The starting design is a 63-residue minibinder that lays two helices against its target, a metal-sulfur cluster biosynthetic enzyme. Every structure and binding effect described here is computed rather than measured.

Target sequence: MITKEDVLKAIEDVKHPAIDLSLVELGIVKTVEVENNKVKIIFAFPFPNIPIADMLINSIKQPIIGLGAEYEDSIVMMTEEEKQRFLMLEQSAWKGM

Starting design: GQESEASKEARMERLYREAMAKFLTLLKLAEGVGNADPALRRQIEREMRELARRYMAELRAIQ

This is the structural model for those sequences.
Amino acid sequence: MITKEDVLKAIEDVKHPAIDLSLVELGIVKTVEVENNKVKIIFAFPFPNIPIADMLINSIKQPIIGLGAEYEDSIVMMTEEEKQRFLMLEQSAWKGM
Amino acid sequence: GQESEASKEARMERLYREAMAKFLTLLKLAEGVGNADPALRRQIEREMRELARRYMAELRAIQ
């Protein structure tokens, strides 16, 4: 039985390629739901149609599938508060690889 | 005249999307090079850092 804690441990250190923070810390991974062997991730983005979204999603999806989980996800837009926090974190931790 | 908050947000969104598109291109080039050409990989990484600096400067100019 896969737990929420197992999933969080698998993804909590997955970092953004351009920002020196994890996708969890940035709020891009918004919600982790685990029921039995099924994991659902809700991703949140500050703007629609972000070009690297698929890369970011795959960086979270692959570790979860590696646990043997059934995987699904969905995308929502960040709330205004979440967006402002994301932009602040982006500016403070931006790297460029 | 005076730029509205909605207009600033639209400029920020366009800037972010354009920067992320360029960043994705450079990331794919770096991945394609891998370890086969370390000098070329380092050049691509320098270009990503320059893009990052330019993006931050432009972002701050909007805000």

The binder's first helix runs along target loops at P17–A18 and F47–I52. Its second helix meets the target's helical E90 and Q91 and the loop residues W94 and M97. Each candidate is compared with the parent sequence, the best design so far.

## Candidate 1

What does M12I do in the first helix?

It is predicted to be harmless, with no real gain, and is not kept. The binder's methionine only grazes target F47 and L87. Isoleucine packs against F47, but binder Q63 loses its hydrogen bond to target Q91, so the effects may cancel.

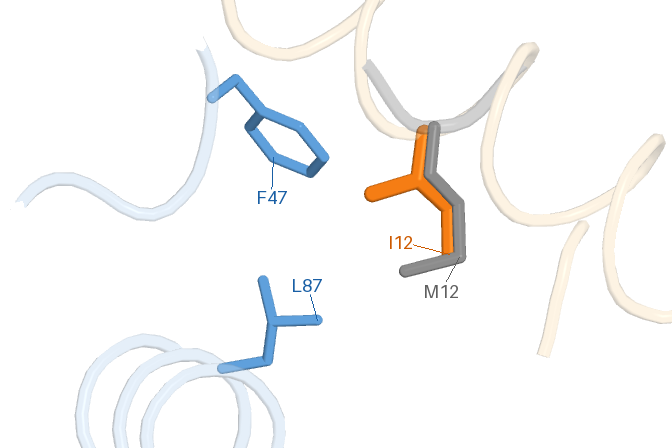
M12I beside target F47 and L87, with the old side chain gray, the new one orange and target residues blue. The close-ups each come from a single predicted structure, whose polar contacts are dashed; the discussion ignores those that don't recur across predictions.

## Candidate 2

How does A52P fare in the second helix?

This change is predicted to be harmful and is dropped. Binder A52 rests on target W94 and hydrogen-bonds to it through the backbone. The variant has no reliable pose, plausibly because proline distorts the helix.

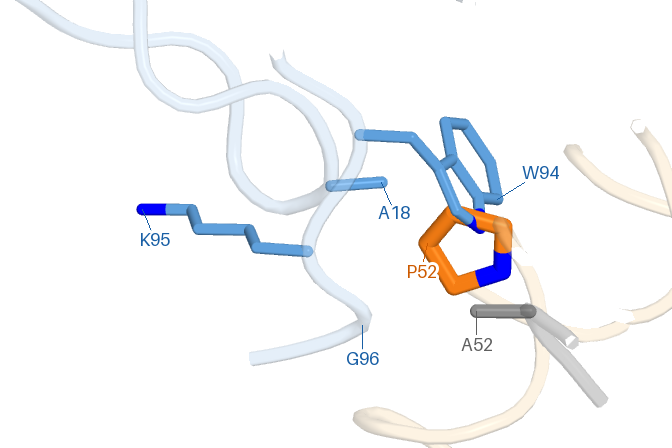
A52P laid onto the earlier design's pose, near target A18, W94 and G96.

## Candidate 3

What follows from E13Y in the first helix?

Tyrosine is predicted to be harmful, so the parent sequence stays. Binder E13 lies against target F47 and P48. An aromatic ring might seem a natural partner for them, but the variant cannot be placed confidently, perhaps because the ring fits poorly.

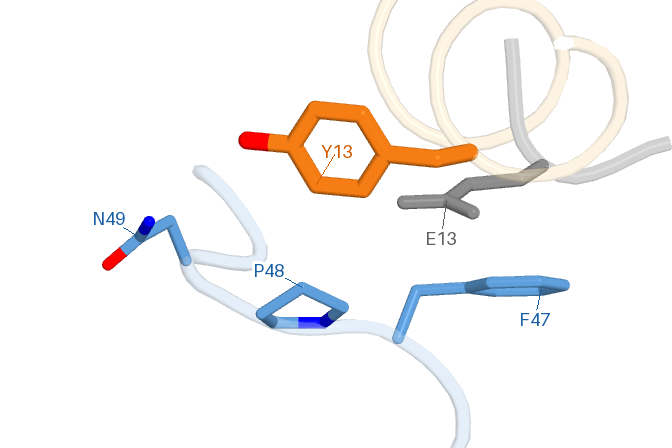
E13Y with target F47, P48 and N49.

## Candidate 4

What is the effect of Y16M in the first helix?

The prediction is harmful, and tyrosine stays. Binder Y16 nestles among target F47, I50, F86 and E90. Methionine yields no dependable pose, suggesting that this largely hydrophobic patch prefers a broad ring to a flexible chain.

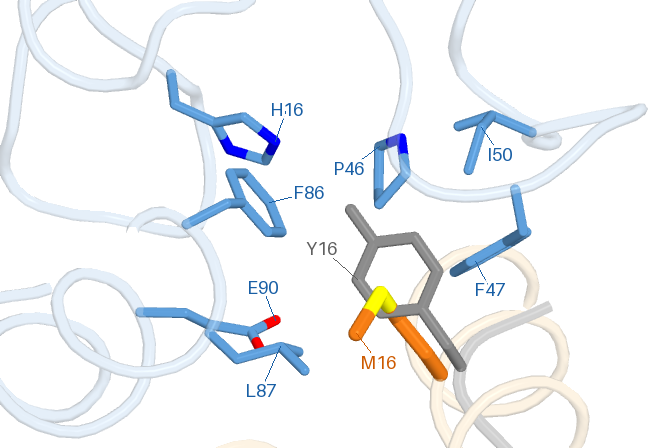
Y16M among target F47, I50, F86 and E90.

## Candidate 5

How does the design respond to M56W in the second helix?

Predicted to be harmful, the change is discarded. Binder M56 fits against target E90, Q91 and W94. Rigid tryptophan may be too bulky for a space that methionine can bend into, though no trustworthy pose shows this.

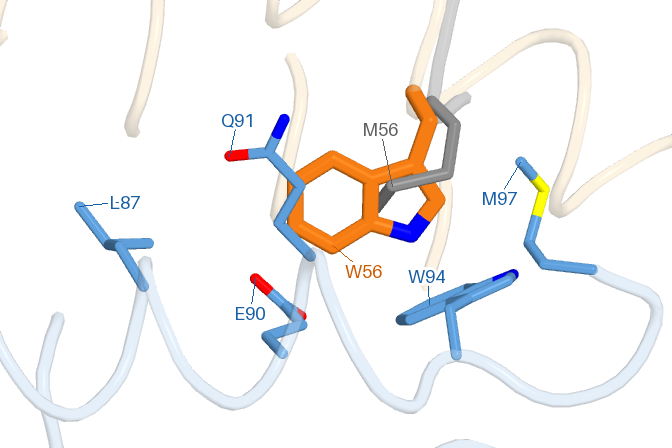
M56W near target E90, Q91 and W94.

## Candidate 6

What happens when E9K reverses a charge in the first helix?

The reversal is predicted to be harmful and is rejected. Binder E9 sits near the like-charged target E80 but forms a salt bridge with target K83. The variant's placement is uncertain; losing that bridge and facing K83 with a positive charge may outweigh any attraction to E80.

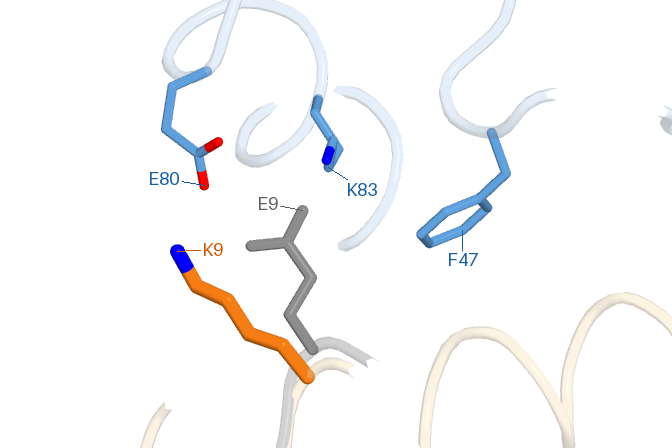
E9K with target F47, E80 and K83.

## Candidate 7

What comes of Y55M in the second helix?

It is predicted to be harmful, leaving the parent sequence in place. Binder Y55 hydrogen-bonds to target E90 and leans on both E90 and W94. Methionine has neither the hydroxyl nor the ring, which may explain why no convincing pose emerges.

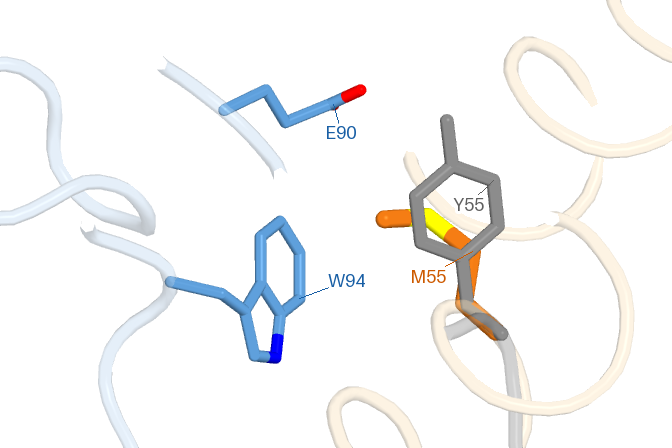
Y55M beside target E90 and W94.

## Candidate 8

How does Y16L, in the first helix, compare with the parent sequence?

Leucine is predicted to be harmful and is set aside. Like methionine, it gives no reliable pose. Hydrophobicity alone seems unable to replace tyrosine's reach across target F47, I50, F86 and E90.

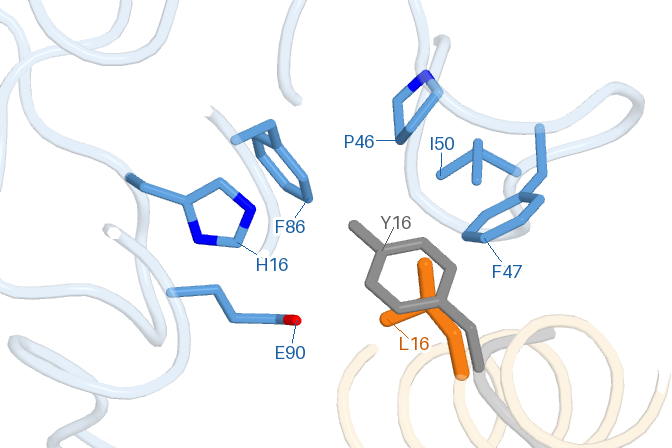
Y16L among target F47, I50, F86 and E90.

## Candidate 9

What does E13I bring to the first helix?

A harmful effect is predicted, so glutamate remains. The variant cannot be positioned with confidence, and the old packing on target F47 and P48 does not explain why. Since tyrosine also fares poorly, glutamate's charge or slender shape may matter.

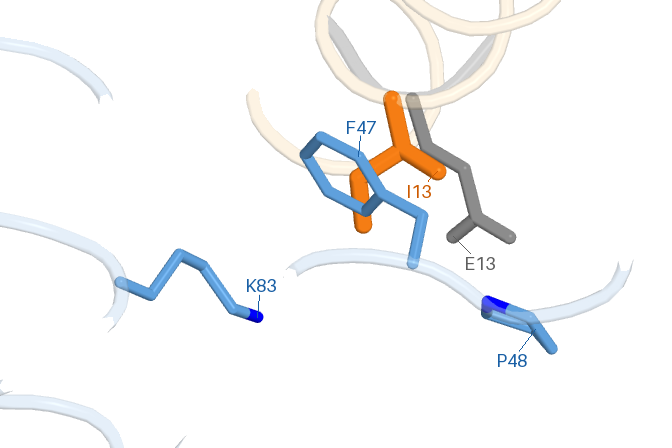
E13I laid onto the earlier design's pose, near target F47, P48 and K83.

## Candidate 10

Where does R53L, in the second helix, leave the design?

The change is predicted to be harmful and is not adopted. Binder R53 has no lasting contact with the target, yet replacing it leaves the pose unresolved. The contacts do not explain this result.

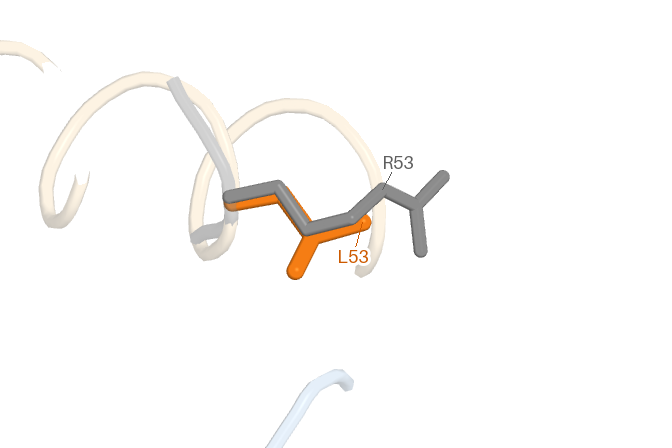
R53L, with no target residue close enough to be drawn.

## Candidate 11

How does A21V play out in the first helix?

Valine is predicted to be harmful, and alanine stays. Binder A21 sits against target P51, whereas the variant has no dependable placement. A branched side chain may crowd the proline, and valine also generally suits helices less well.

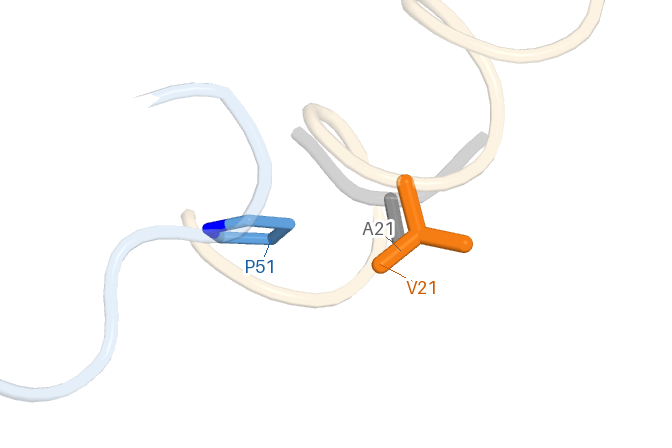
A21V beside target P51.

## Candidate 12

What results when F23Y adds a hydroxyl in the first helix?

The addition is predicted to be harmful and is dropped. Binder F23 contacts the nonpolar target residues A18 and M97. Burying a hydroxyl there could be costly, although the variant's pose is too uncertain to tell.

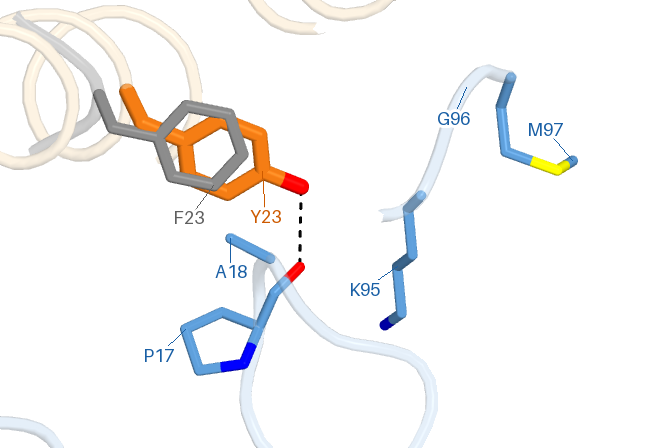
F23Y near target P17, A18 and M97.

## Candidate 13

What does M48Y do in the second helix?

It is predicted to be harmless but no better, so the parent sequence stands. The binder trades methionine's packing on target M97 for a hydrogen bond to the backbone of target P17. Meanwhile binder M20 loses target W94 and binder F23 loses target A18, possibly offsetting the new bond.

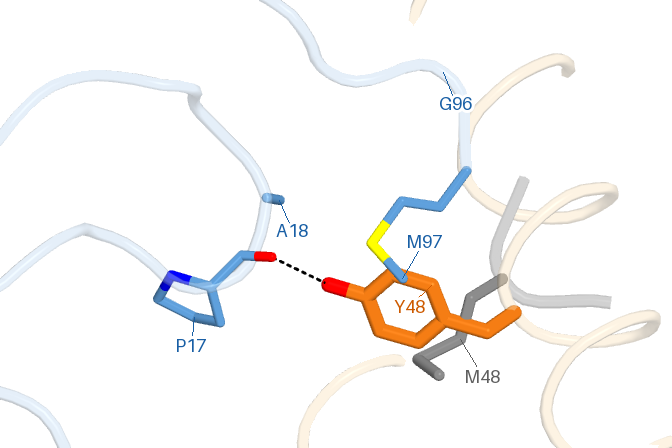
M48Y with target P17, A18, G96 and M97.

## Candidate 14

How does L27M fare in the first helix?

This change is predicted to be helpful and joins the parent sequence. Both leucine and methionine touch target P17 and M55, and binder F23 loses its contact with target A18, so the contacts offer no clear explanation. The more flexible side chain may simply settle better.

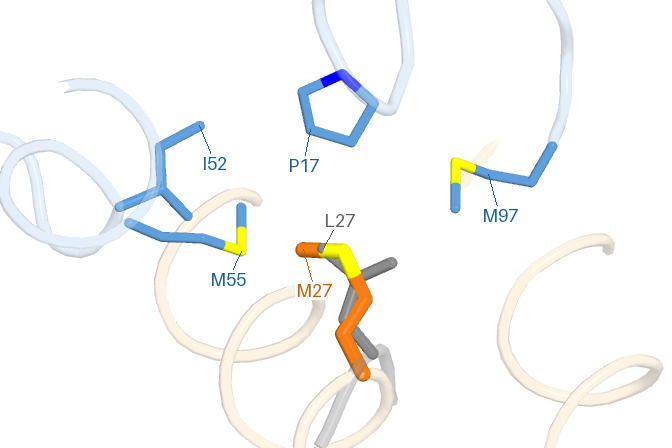
L27M near target P17, I52, M55 and M97.

## Candidate 15

With L27M in place, what follows from A52G in the second helix?

Glycine is predicted to be helpful and is carried forward. In the parent sequence, binder A52 packs against target W94 and G96, with a backbone hydrogen bond to W94; glycine merely brushes W94. Reduced contact does not itself explain a gain. Removing the methyl group might ease a tight fit, consistent with the poor result for the larger proline.

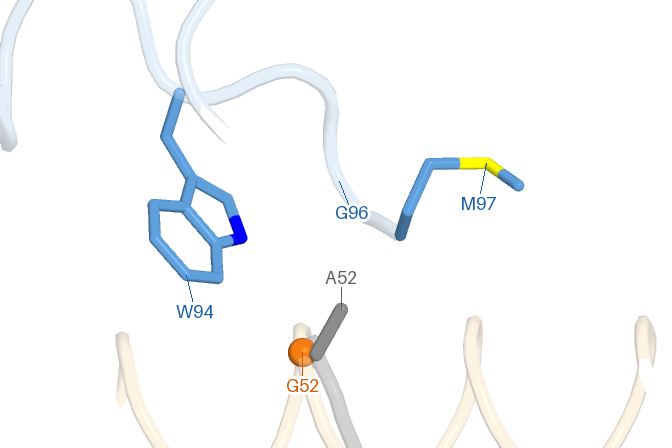
A52G beside target W94, G96 and M97.

## Candidate 16

What is the effect of M20A in the first helix, on top of L27M+A52G?

The prediction is harmful, and methionine is retained. Binder M20 spans target P51, I52 and W94. Alanine keeps P51 and I52 but falls short of W94, suggesting that a long side chain is valuable for linking these target loops.

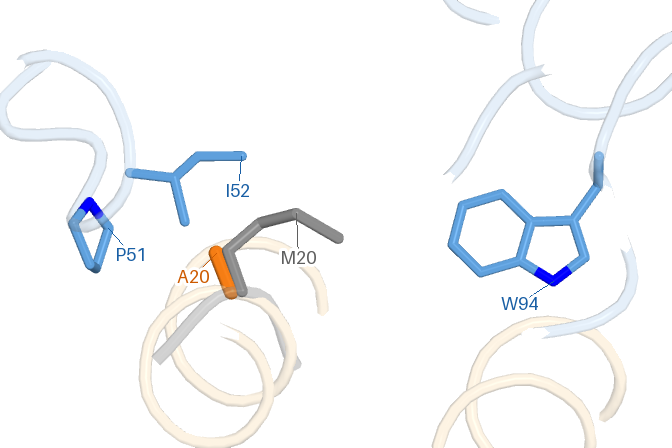
M20A with target P51, I52 and W94.

## Candidate 17

How does M48Y, in the second helix, behave alongside L27M+A52G?

Here it is predicted to be harmful and is left out. Binder M48 now only skims target M97, while tyrosine hydrogen-bonds to the backbone of target P17 and packs against A18, G96 and M97. These added contacts do not explain the setback, and tyrosine brings no benefit in either background.

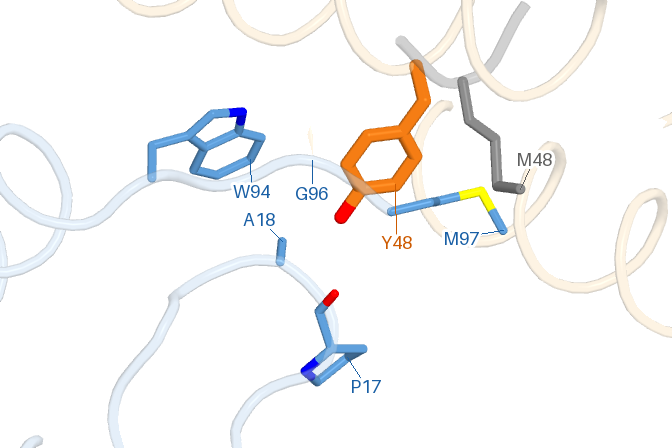
M48Y among target P17, A18, W94, G96 and M97.

## Candidate 18

How does M12I, in the first helix, behave alongside L27M+A52G?

This time it is predicted to be helpful and is kept. Where methionine hardly reaches target F47 and L87, isoleucine packs against both, and binder R60 gains a hydrogen bond to the backbone of target Q91. Earlier, isoleucine engaged only F47 and a bond to Q91 was lost, which may account for the difference.

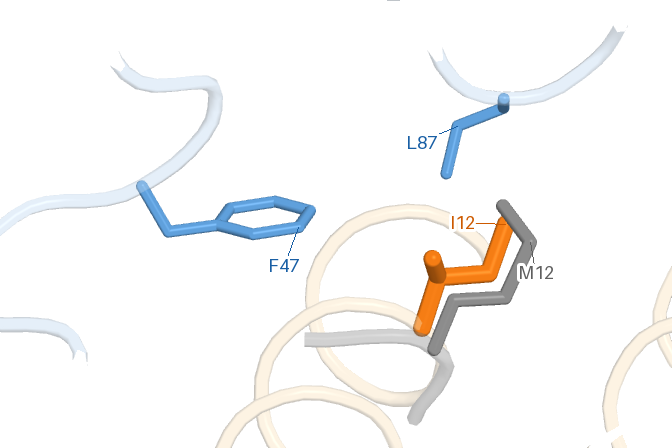
M12I beside target F47 and L87.

## The resulting design

The best design is M12I+L27M+A52G. It is predicted to be far better than the start, and its interface is modelled with confidence.

Final sequence: GQESEASKEARIERLYREAMAKFLTLMKLAEGVGNADPALRRQIEREMRELGRRYMAELRAIQ

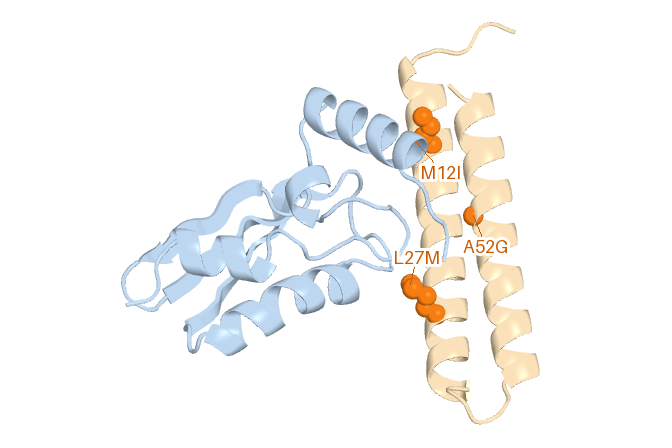
The final complex, with the target pale blue, the binder pale orange and side chains that differ from the start as orange spheres.

## What this target wants

Along the binder's first helix, the predictions favor a closely fitted, mostly hydrophobic face. Y16 supplies a ring for target F47, I50 and F86, and M20 supplies the length to reach from target P51 and I52 to W94. Small A21 suits target P51, nonpolar F23 suits target A18 and M97, and flexible M27 suits target P17 and M55. Branched I12 is favored against target F47 and L87 once L27M+A52G is present.

Polar residues border that face. The predictions favor keeping binder E9 opposite target K83, and binder E13 beside target F47. Binder R17 hydrogen-bonds to the backbone of target P48 and N49, though no candidate tests it.

On the second helix, the predictions favor binder Y55 for its hydrogen bond to target E90, pliable M56 against target E90, Q91 and W94, and glycine at binder position 52. They also favor retaining binder M48 and R53, for reasons the contacts leave unclear.

The predictions disfavor proline at binder position 52, extra bulk at 21 or 56, tyrosine at 23, lysine at 9, hydrophobic replacements at 13, shortening at 20, and loss of the tyrosines at 16 and 55. They also favor retesting a harmless change when the parent sequence moves on, since it can then turn either helpful or harmful.